# Mutating a minibinder against an Ignavibacteria nucleotidyltransferase domain

A phenylalanine on a short helix marks the binding site of this polymerase beta nucleotidyltransferase domain-containing protein from Ignavibacteria. Hydrophobic neighbors surround it, with charged residues farther out. All structures and binding outcomes here are computer predictions, not measurements.

Target sequence: MKDERLNNIVKILIDKLHPKKLILFGSRGKEVASFNSDYDIAVDTNQISIREKRELKEKIDEIIGLHKFDLVFLKEVEKGFADLIQKTGKVIYER

Starting binder: MLEEFYKFIENPDKSAEEIKKIIRRLRRYYKENEEKGELDPSEIKQMRYYIYYLEELLEEKEQ

Structure prediction before any mutation:
């Protein structure tokens, strides 16, 4: 990965969530009116509390500056959405 | 409506015209639910990713 912000995000997610898998999905560098997040990452891990999710997002928001970050927990979203992410996304970490 | 999209994902070998029809139907479906106040943040992300995926496929067909 040559994206330094992405590398830092991944390190934080691995350290805090100990995930089985991280998947990058959505557009990176393409303008799509229906998709406006700079970093959309799906994680395969056990659920964490709402407070823990907020703290994690706050930490990541501090390092990404003006870019936006969004985290999707695969175990928490609708099955069809999780399936499409896993079918079409780019696996960026897997243990 | 989502049943049609999920069936399409299982068999994505569709013409550009058919993909355009699915995009229009999905946009209408989510717009109608948004106007009723029935979309939460997760469903908005779902809609955006589904439409993004279809638009990528359409671009491949039109090249």
């Amino acid at each position: 990965m040559k994206d330094e912000r992405l590398n830092n995000i991944v390190k934080i997610l691995i350290d805090k969530l100990h995930p089985k898998k991280l998947i990058l999905f959505g557009s990176r560098g393409k303008e799509v009116a229906s998709f406006n997040s700079d970093y959309d990452i799906a994680v395969d891990t056990n659920q964490i509390s709402i407070r823990e999710k907020r703290e994690l997002k706050e930490k990541i928001d501090e390092i990404i500056g003006l870019h936006k970050f969004d985290l999707v927990f695969l175990k928490e979203v609708e099955k069809g959405f999780a399936d499409l992410i896993q079918k079409t996304g780019k696996v960026i970490y897997e243990r | 409506m989502l049943e049609e999209f999920y069936k399409f994902i299982e068999n994505p070998d569709k013409s550009a015209e058919e993909i355009k029809k699915i995009i229009r139907r999905l946009r209408r479906y989510y717009k109608e639910n948004e106007e009723k106040g029935e979309l939460d943040p997760s469903e908005i992300k779902q809609m955006r990713y589904y439409i993004y995926y279809l638009e990528e496929l359409l671009e491949e067909k039109e090249q």

The 63-residue minibinder meets that phenylalanine, Phe81, with its third helix, while its first helix lies alongside. Each design mutates the running best, initially the starting binder. Mutated residues always belong to the binder.

## Tyr49Asp and Ile51Leu

On helix 3, Tyr49 packs against target Phe25, Gly26, Phe81, Leu84 and Ile85 and hydrogen-bonds to Thr88; Ile51 makes no steady contact. Predicted affinity is much lower, and no reliable pose emerges. Aspartate probably suits this hydrophobic pocket poorly, though Leu51 is not tested separately.

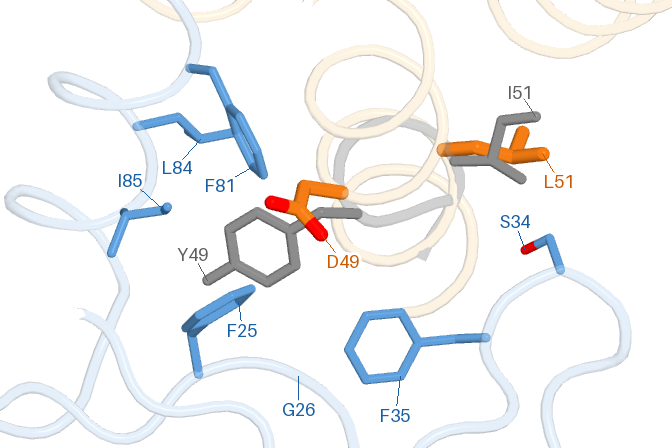
Tyr49Asp and Ile51Leu overlaid on the earlier pose near target Phe25, Phe81 and Leu84, with old side chains gray, new ones orange and target residues blue. These views use one predicted model apiece and draw its polar contacts as dashes; the text follows the consensus of the predictions, so the two can differ.

## Ile9Val and Tyr52His

Ile9, on helix 1, touches target Leu84, while Tyr52, on helix 3, rests on Gly26 and Ser27. The pair is expected to hurt, leaving the placement uncertain. Valine may fall short of Leu84, or histidine may be too polar here.

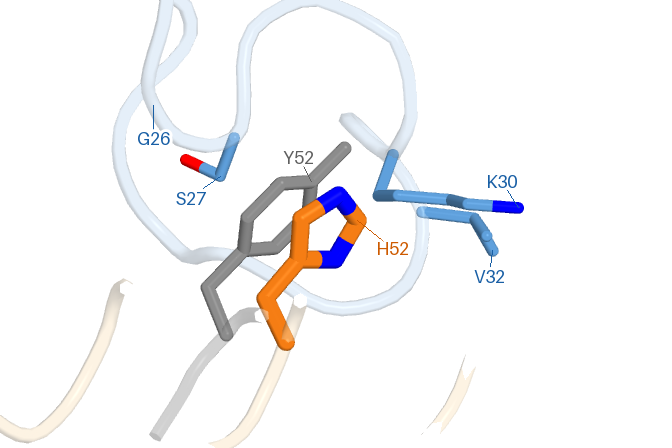
Tyr52His near target Gly26, Ser27 and Lys30.

## Tyr6Lys and Tyr53Ile

Helix 1's Tyr6 lies on target Gly80 and hydrogen-bonds to Glu78; helix 3's Tyr53 covers Leu84 and Thr88. This design is inferior by the score and has no dependable pose. Flexible lysine may replace a flat ring poorly, but either mutation could be responsible.

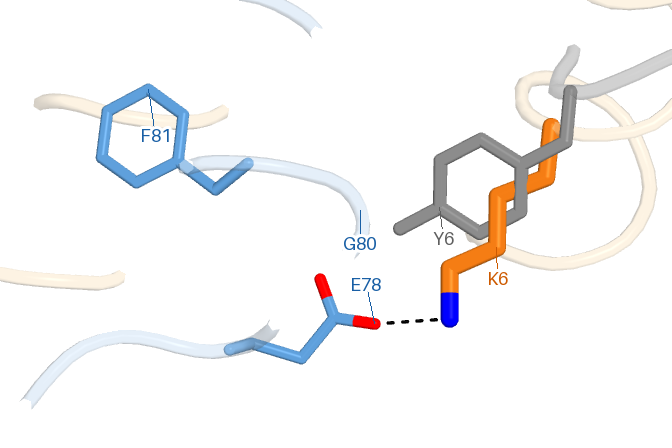
Tyr6Lys near target Glu78 and Gly80.

## Ile9Ala and Arg48Tyr

Ile9 contacts target Leu84. Arg48, on helix 3, packs against target Ser34 and Phe35 and hydrogen-bonds to the Ser34 backbone. The change is computed to be strongly unfavorable, with no trustworthy pose. Alanine removes hydrophobic bulk, and tyrosine may not reproduce arginine's backbone bond.

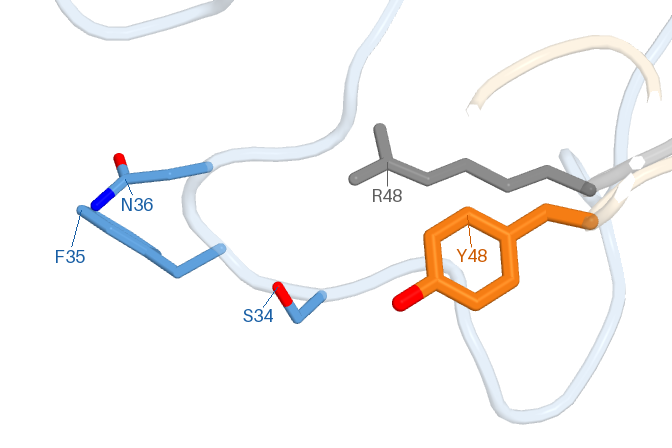
Arg48Tyr near target Ser34 and Phe35.

## Ile9Val and Glu55Phe

Ile9 again gives up a methyl group beside target Leu84, while Glu55, on helix 3, only grazes Val32. Predicted affinity falls sharply, and the docking is unclear. Every shortening of Ile9 accompanies a loss, suggesting that its reach matters, although a second mutation is always present.

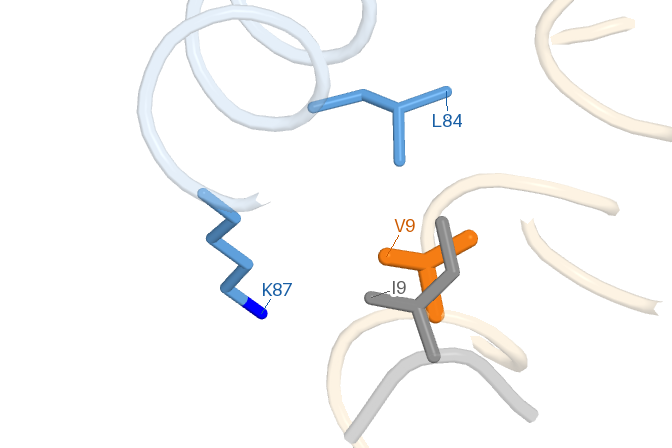
Ile9Val near target Leu84 and Lys87.

## Gln46Met and Tyr53Ser

Gln46, on helix 3, leans on target Phe81 and hydrogen-bonds to Glu78; Tyr53 sits over Leu84 and Thr88. These mutations are expected to hurt badly, and no convincing pose is found. Methionine cannot donate that hydrogen bond, and serine offers little packing surface, so both are plausible causes.

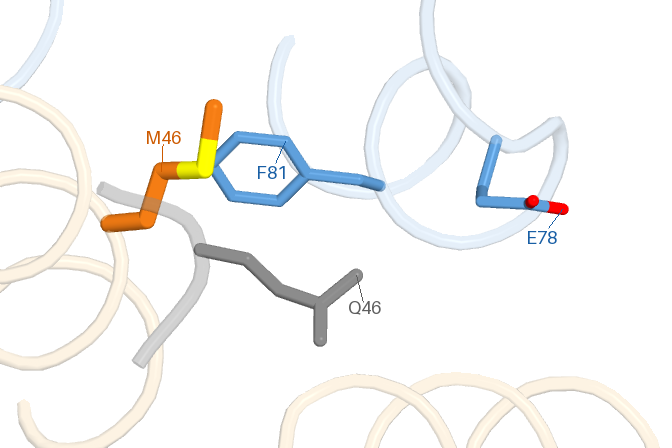
Gln46Met near target Glu78 and Phe81.

## Tyr6Glu and Tyr52Phe

Tyr6 contacts target Glu78 and Gly80, and Tyr52 contacts Gly26 and Ser27. The result is computed to be unfavorable, without a settled pose. Glu6 could be repelled by Glu78, a more drastic change than losing the hydroxyl at position 52.

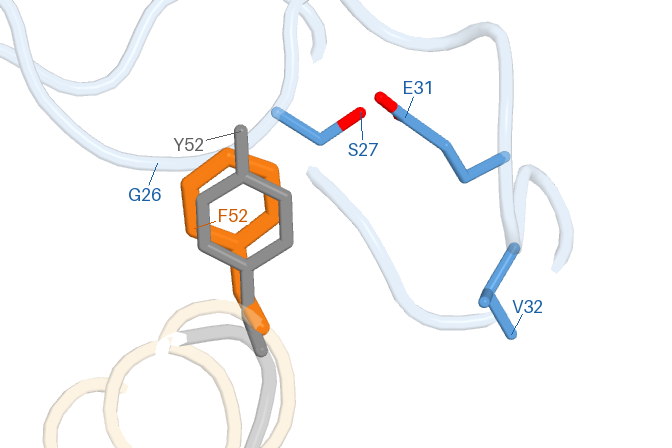
Tyr52Phe near target Gly26 and Ser27.

## Glu10Met and Tyr53Ile

Glu10, on helix 1, has no lasting target contact, whereas Tyr53 packs against Leu84 and Thr88. Predicted affinity is higher, and this becomes the running best.

Met10 reaches target Lys87, plausibly using the hydrocarbon stem of that lysine, and Ile53 retains Thr88. Binder Tyr6 trades its bond to target Glu78 for contact with Asp83, and binder Phe5 leaves Leu84. Since Ile53 also appeared in the losing design with Lys6, its partner mutation evidently matters.

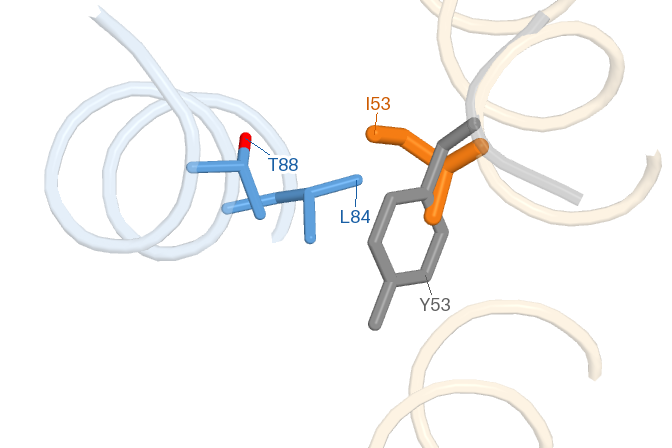
Tyr53Ile near target Leu84 and Thr88.

## Tyr6Met and Lys45Met

Tyr6 now packs against target Gly80 and Asp83, hydrogen-bonding to the latter. Lys45, on helix 3, touches Phe81 and forms a salt bridge with Asp70. By the score this design is far inferior, and its pose is unresolved. Methionine can supply neither polar interaction, which likely explains the loss.

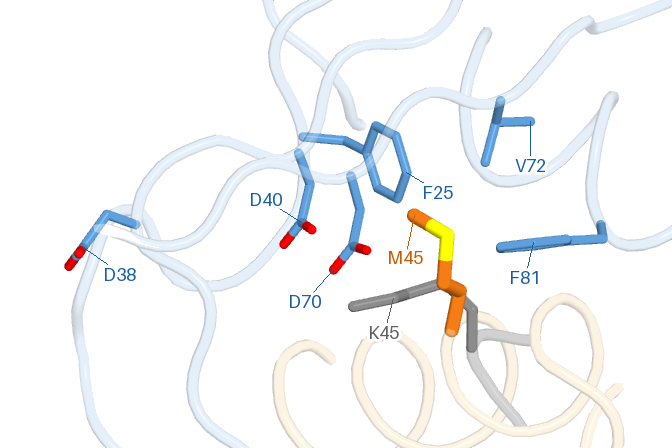
Lys45Met near target Asp38, Asp40 and Asp70.

## Glu17Asp and Tyr52Leu

Glu17, on helix 2, stays off the target, while Tyr52 now touches Gly26, Ser27 and Lys30. The pair is computed to be favorable and joins the running best.

Leu52 keeps Gly26 and Lys30 but releases Ser27; Asp17 makes no steady contact. An aliphatic side chain may fit here better than the rings of tyrosine, histidine or phenylalanine, though none of these changes is isolated.

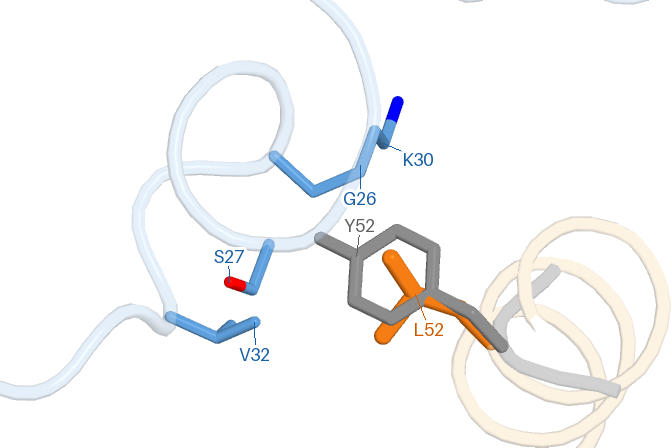
Tyr52Leu near target Gly26, Ser27 and Lys30.

## Ser42Tyr and Tyr49Asp

Ser42, early in helix 3, brushes target Val77 and Phe81, and Tyr49 fills the hydrophobic pocket. Predicted affinity is far lower, with no credible pose. This repeated loss with Asp49 points to the cost of burying a charge, although Tyr42 might also crowd the site.

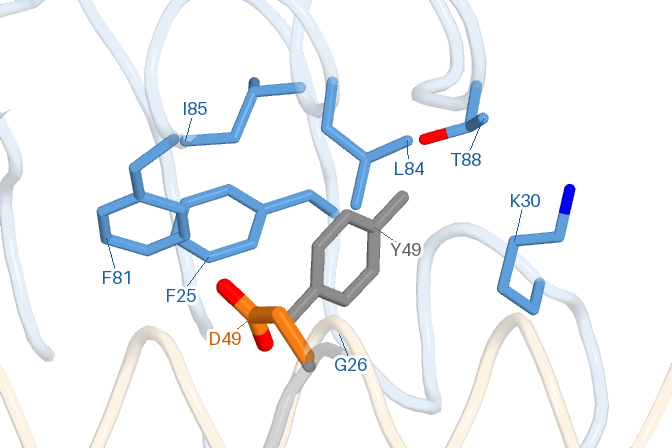
Tyr49Asp overlaid on the earlier pose near target Phe25, Phe81 and Thr88.

## Tyr49Ile and Tyr50Phe

Tyr49 hydrogen-bonds to target Thr88 from its pocket. Neighboring Tyr50 packs against Phe81 and Leu84 and bonds to the Phe81 backbone. The mutations are expected to hurt greatly, and the binder cannot be placed reliably. Both replacements are hydrophobic but lack hydroxyls, suggesting that shape and hydrogen bonding matter too.

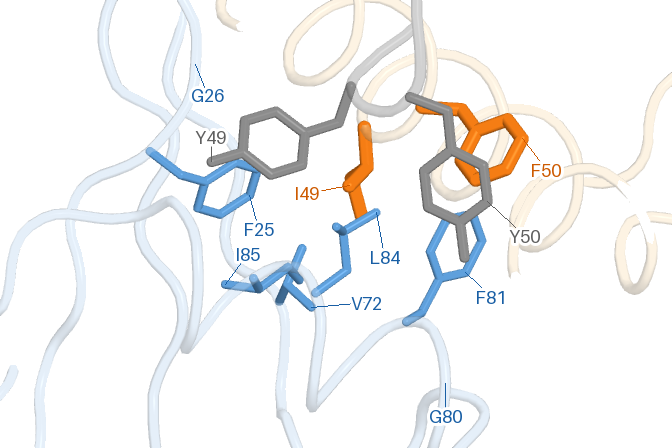
Tyr49Ile and Tyr50Phe near target Phe25, Phe81 and Leu84.

## Ile9Tyr and Gln46Glu

Ile9 rests on target Leu84, and Gln46 contacts Glu78 and Phe81. This combination is computed to be highly unfavorable.

Tyr9 still touches Leu84 and Glu46 still touches Phe81, but Glu46 puts a negative charge beside Glu78. Binder Met10 loses target Lys87, Lys45 loses Phe81, and Tyr50 loses its backbone bond. Repulsion, perhaps compounded by Tyr9's bulk, seems to disturb the wider interface.

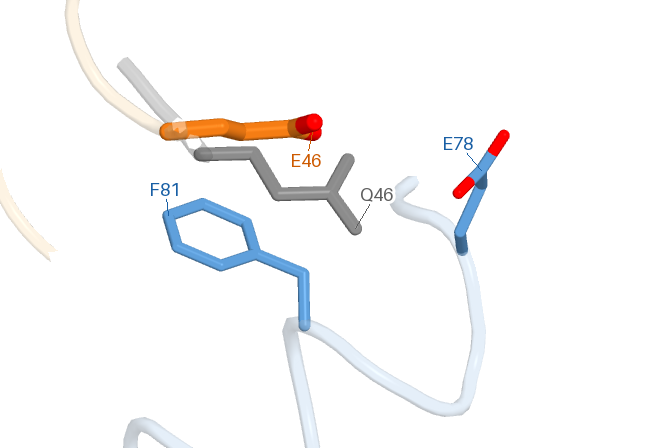
Gln46Glu near target Glu78 and Phe81.

## Ile22Ser and Ser42Val

Ile22, on helix 2, has no steady target contact; Ser42 only skims Val77 and Phe81. The design is superior by the score and becomes the running best.

Val42 now packs against both target residues, while Ser22 remains outside the interface. A compact nonpolar group probably suits this edge, though the two mutations are not separated.

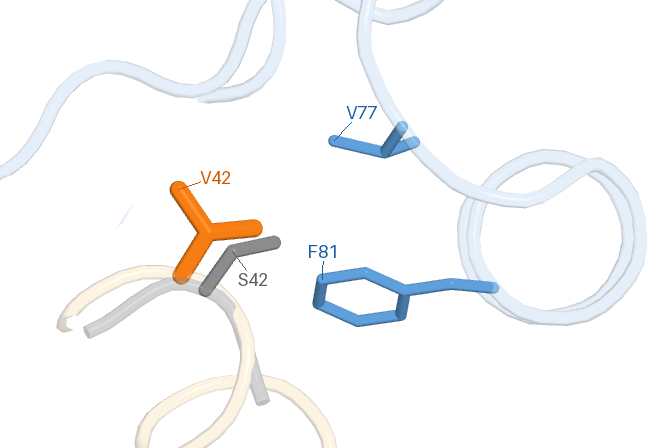
Ser42Val near target Val77 and Phe81.

## Met1Pro and Phe8Ala

Neither terminal Met1 nor Phe8, on helix 1, holds a target contact. Predicted affinity is essentially unchanged, so the running best stays. Pro1 and Ala8 also remain off the interface, consistent with the neutral result.

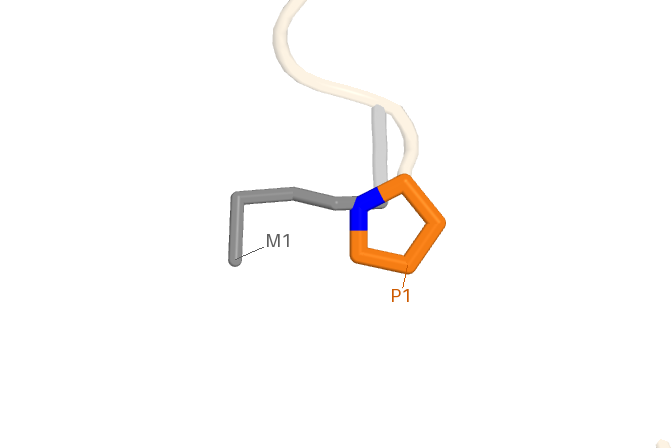
Met1Pro, with no target residue close enough to draw.

## Lys14Ala and Leu39Phe

Lys14 and Leu39 occupy loops and make no steady contact with the target. The pair is expected to hurt severely and is dropped. Neither replacement engages the target, and binder Tyr6 even gains contact with Leu84, so the contacts do not explain the loss.

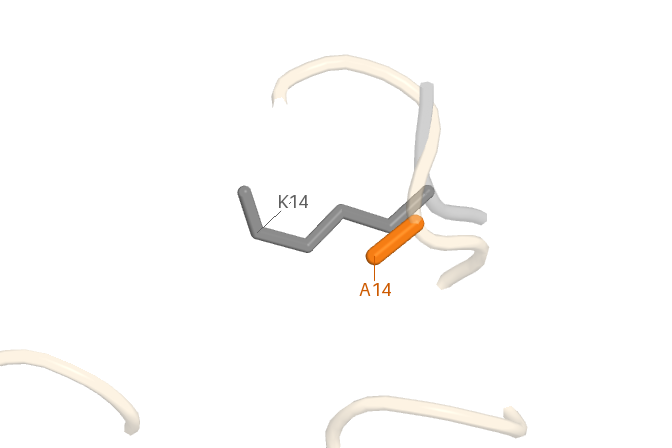
Lys14Ala, with no target residue close enough to draw.

## The overall best design

The best design carries Glu10Met, Glu17Asp, Ile22Ser, Ser42Val, Tyr52Leu and Tyr53Ile. Its predicted affinity is much higher than the starting binder's, and its interface is confidently modeled.

Final binder: MLEEFYKFIMNPDKSADEIKKSIRRLRRYYKENEEKGELDPVEIKQMRYYILILEELLEEKEQ

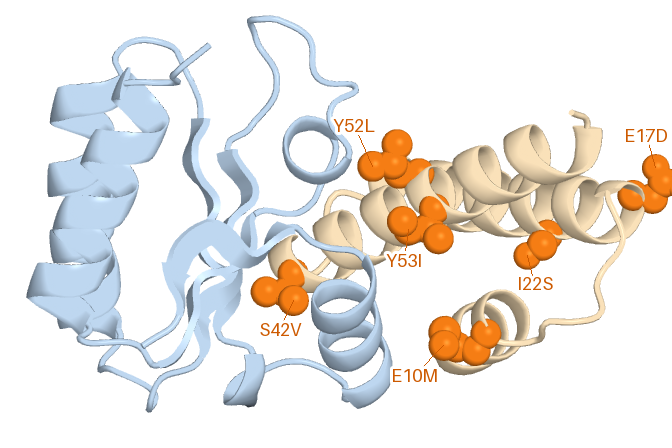
The final complex, with the target pale blue, the binder pale orange and mutated side chains as orange spheres.

## What this target wants

Because mutations come in pairs, individual preferences are inferences. At the center, the predictions favor binder tyrosines at 49 and 50, which pack around target Phe81 and Leu84 while bonding to Thr88 and the Phe81 backbone.

Around them, the predictions favor polar partners for the target's charges: binder Tyr6 for Asp83, Gln46 for Glu78, Glu56 for Lys30, and Lys45 for the acidic cluster of Asp38, Asp40 and Asp70. Nonaromatic hydrophobic side chains complete the rim, with binder Ile9 on Leu84, Met10 on Lys87, Val42 on Val77 and Phe81, Leu52 on Gly26 and Lys30, and Ile53 on Lys30 and Thr88.

The predictions argue against placing an acid at binder position 49 or beside target Glu78, shrinking or enlarging Ile9, and replacing the polar anchors with purely hydrophobic groups. They also caution against assuming that loops outside the interface can be changed freely.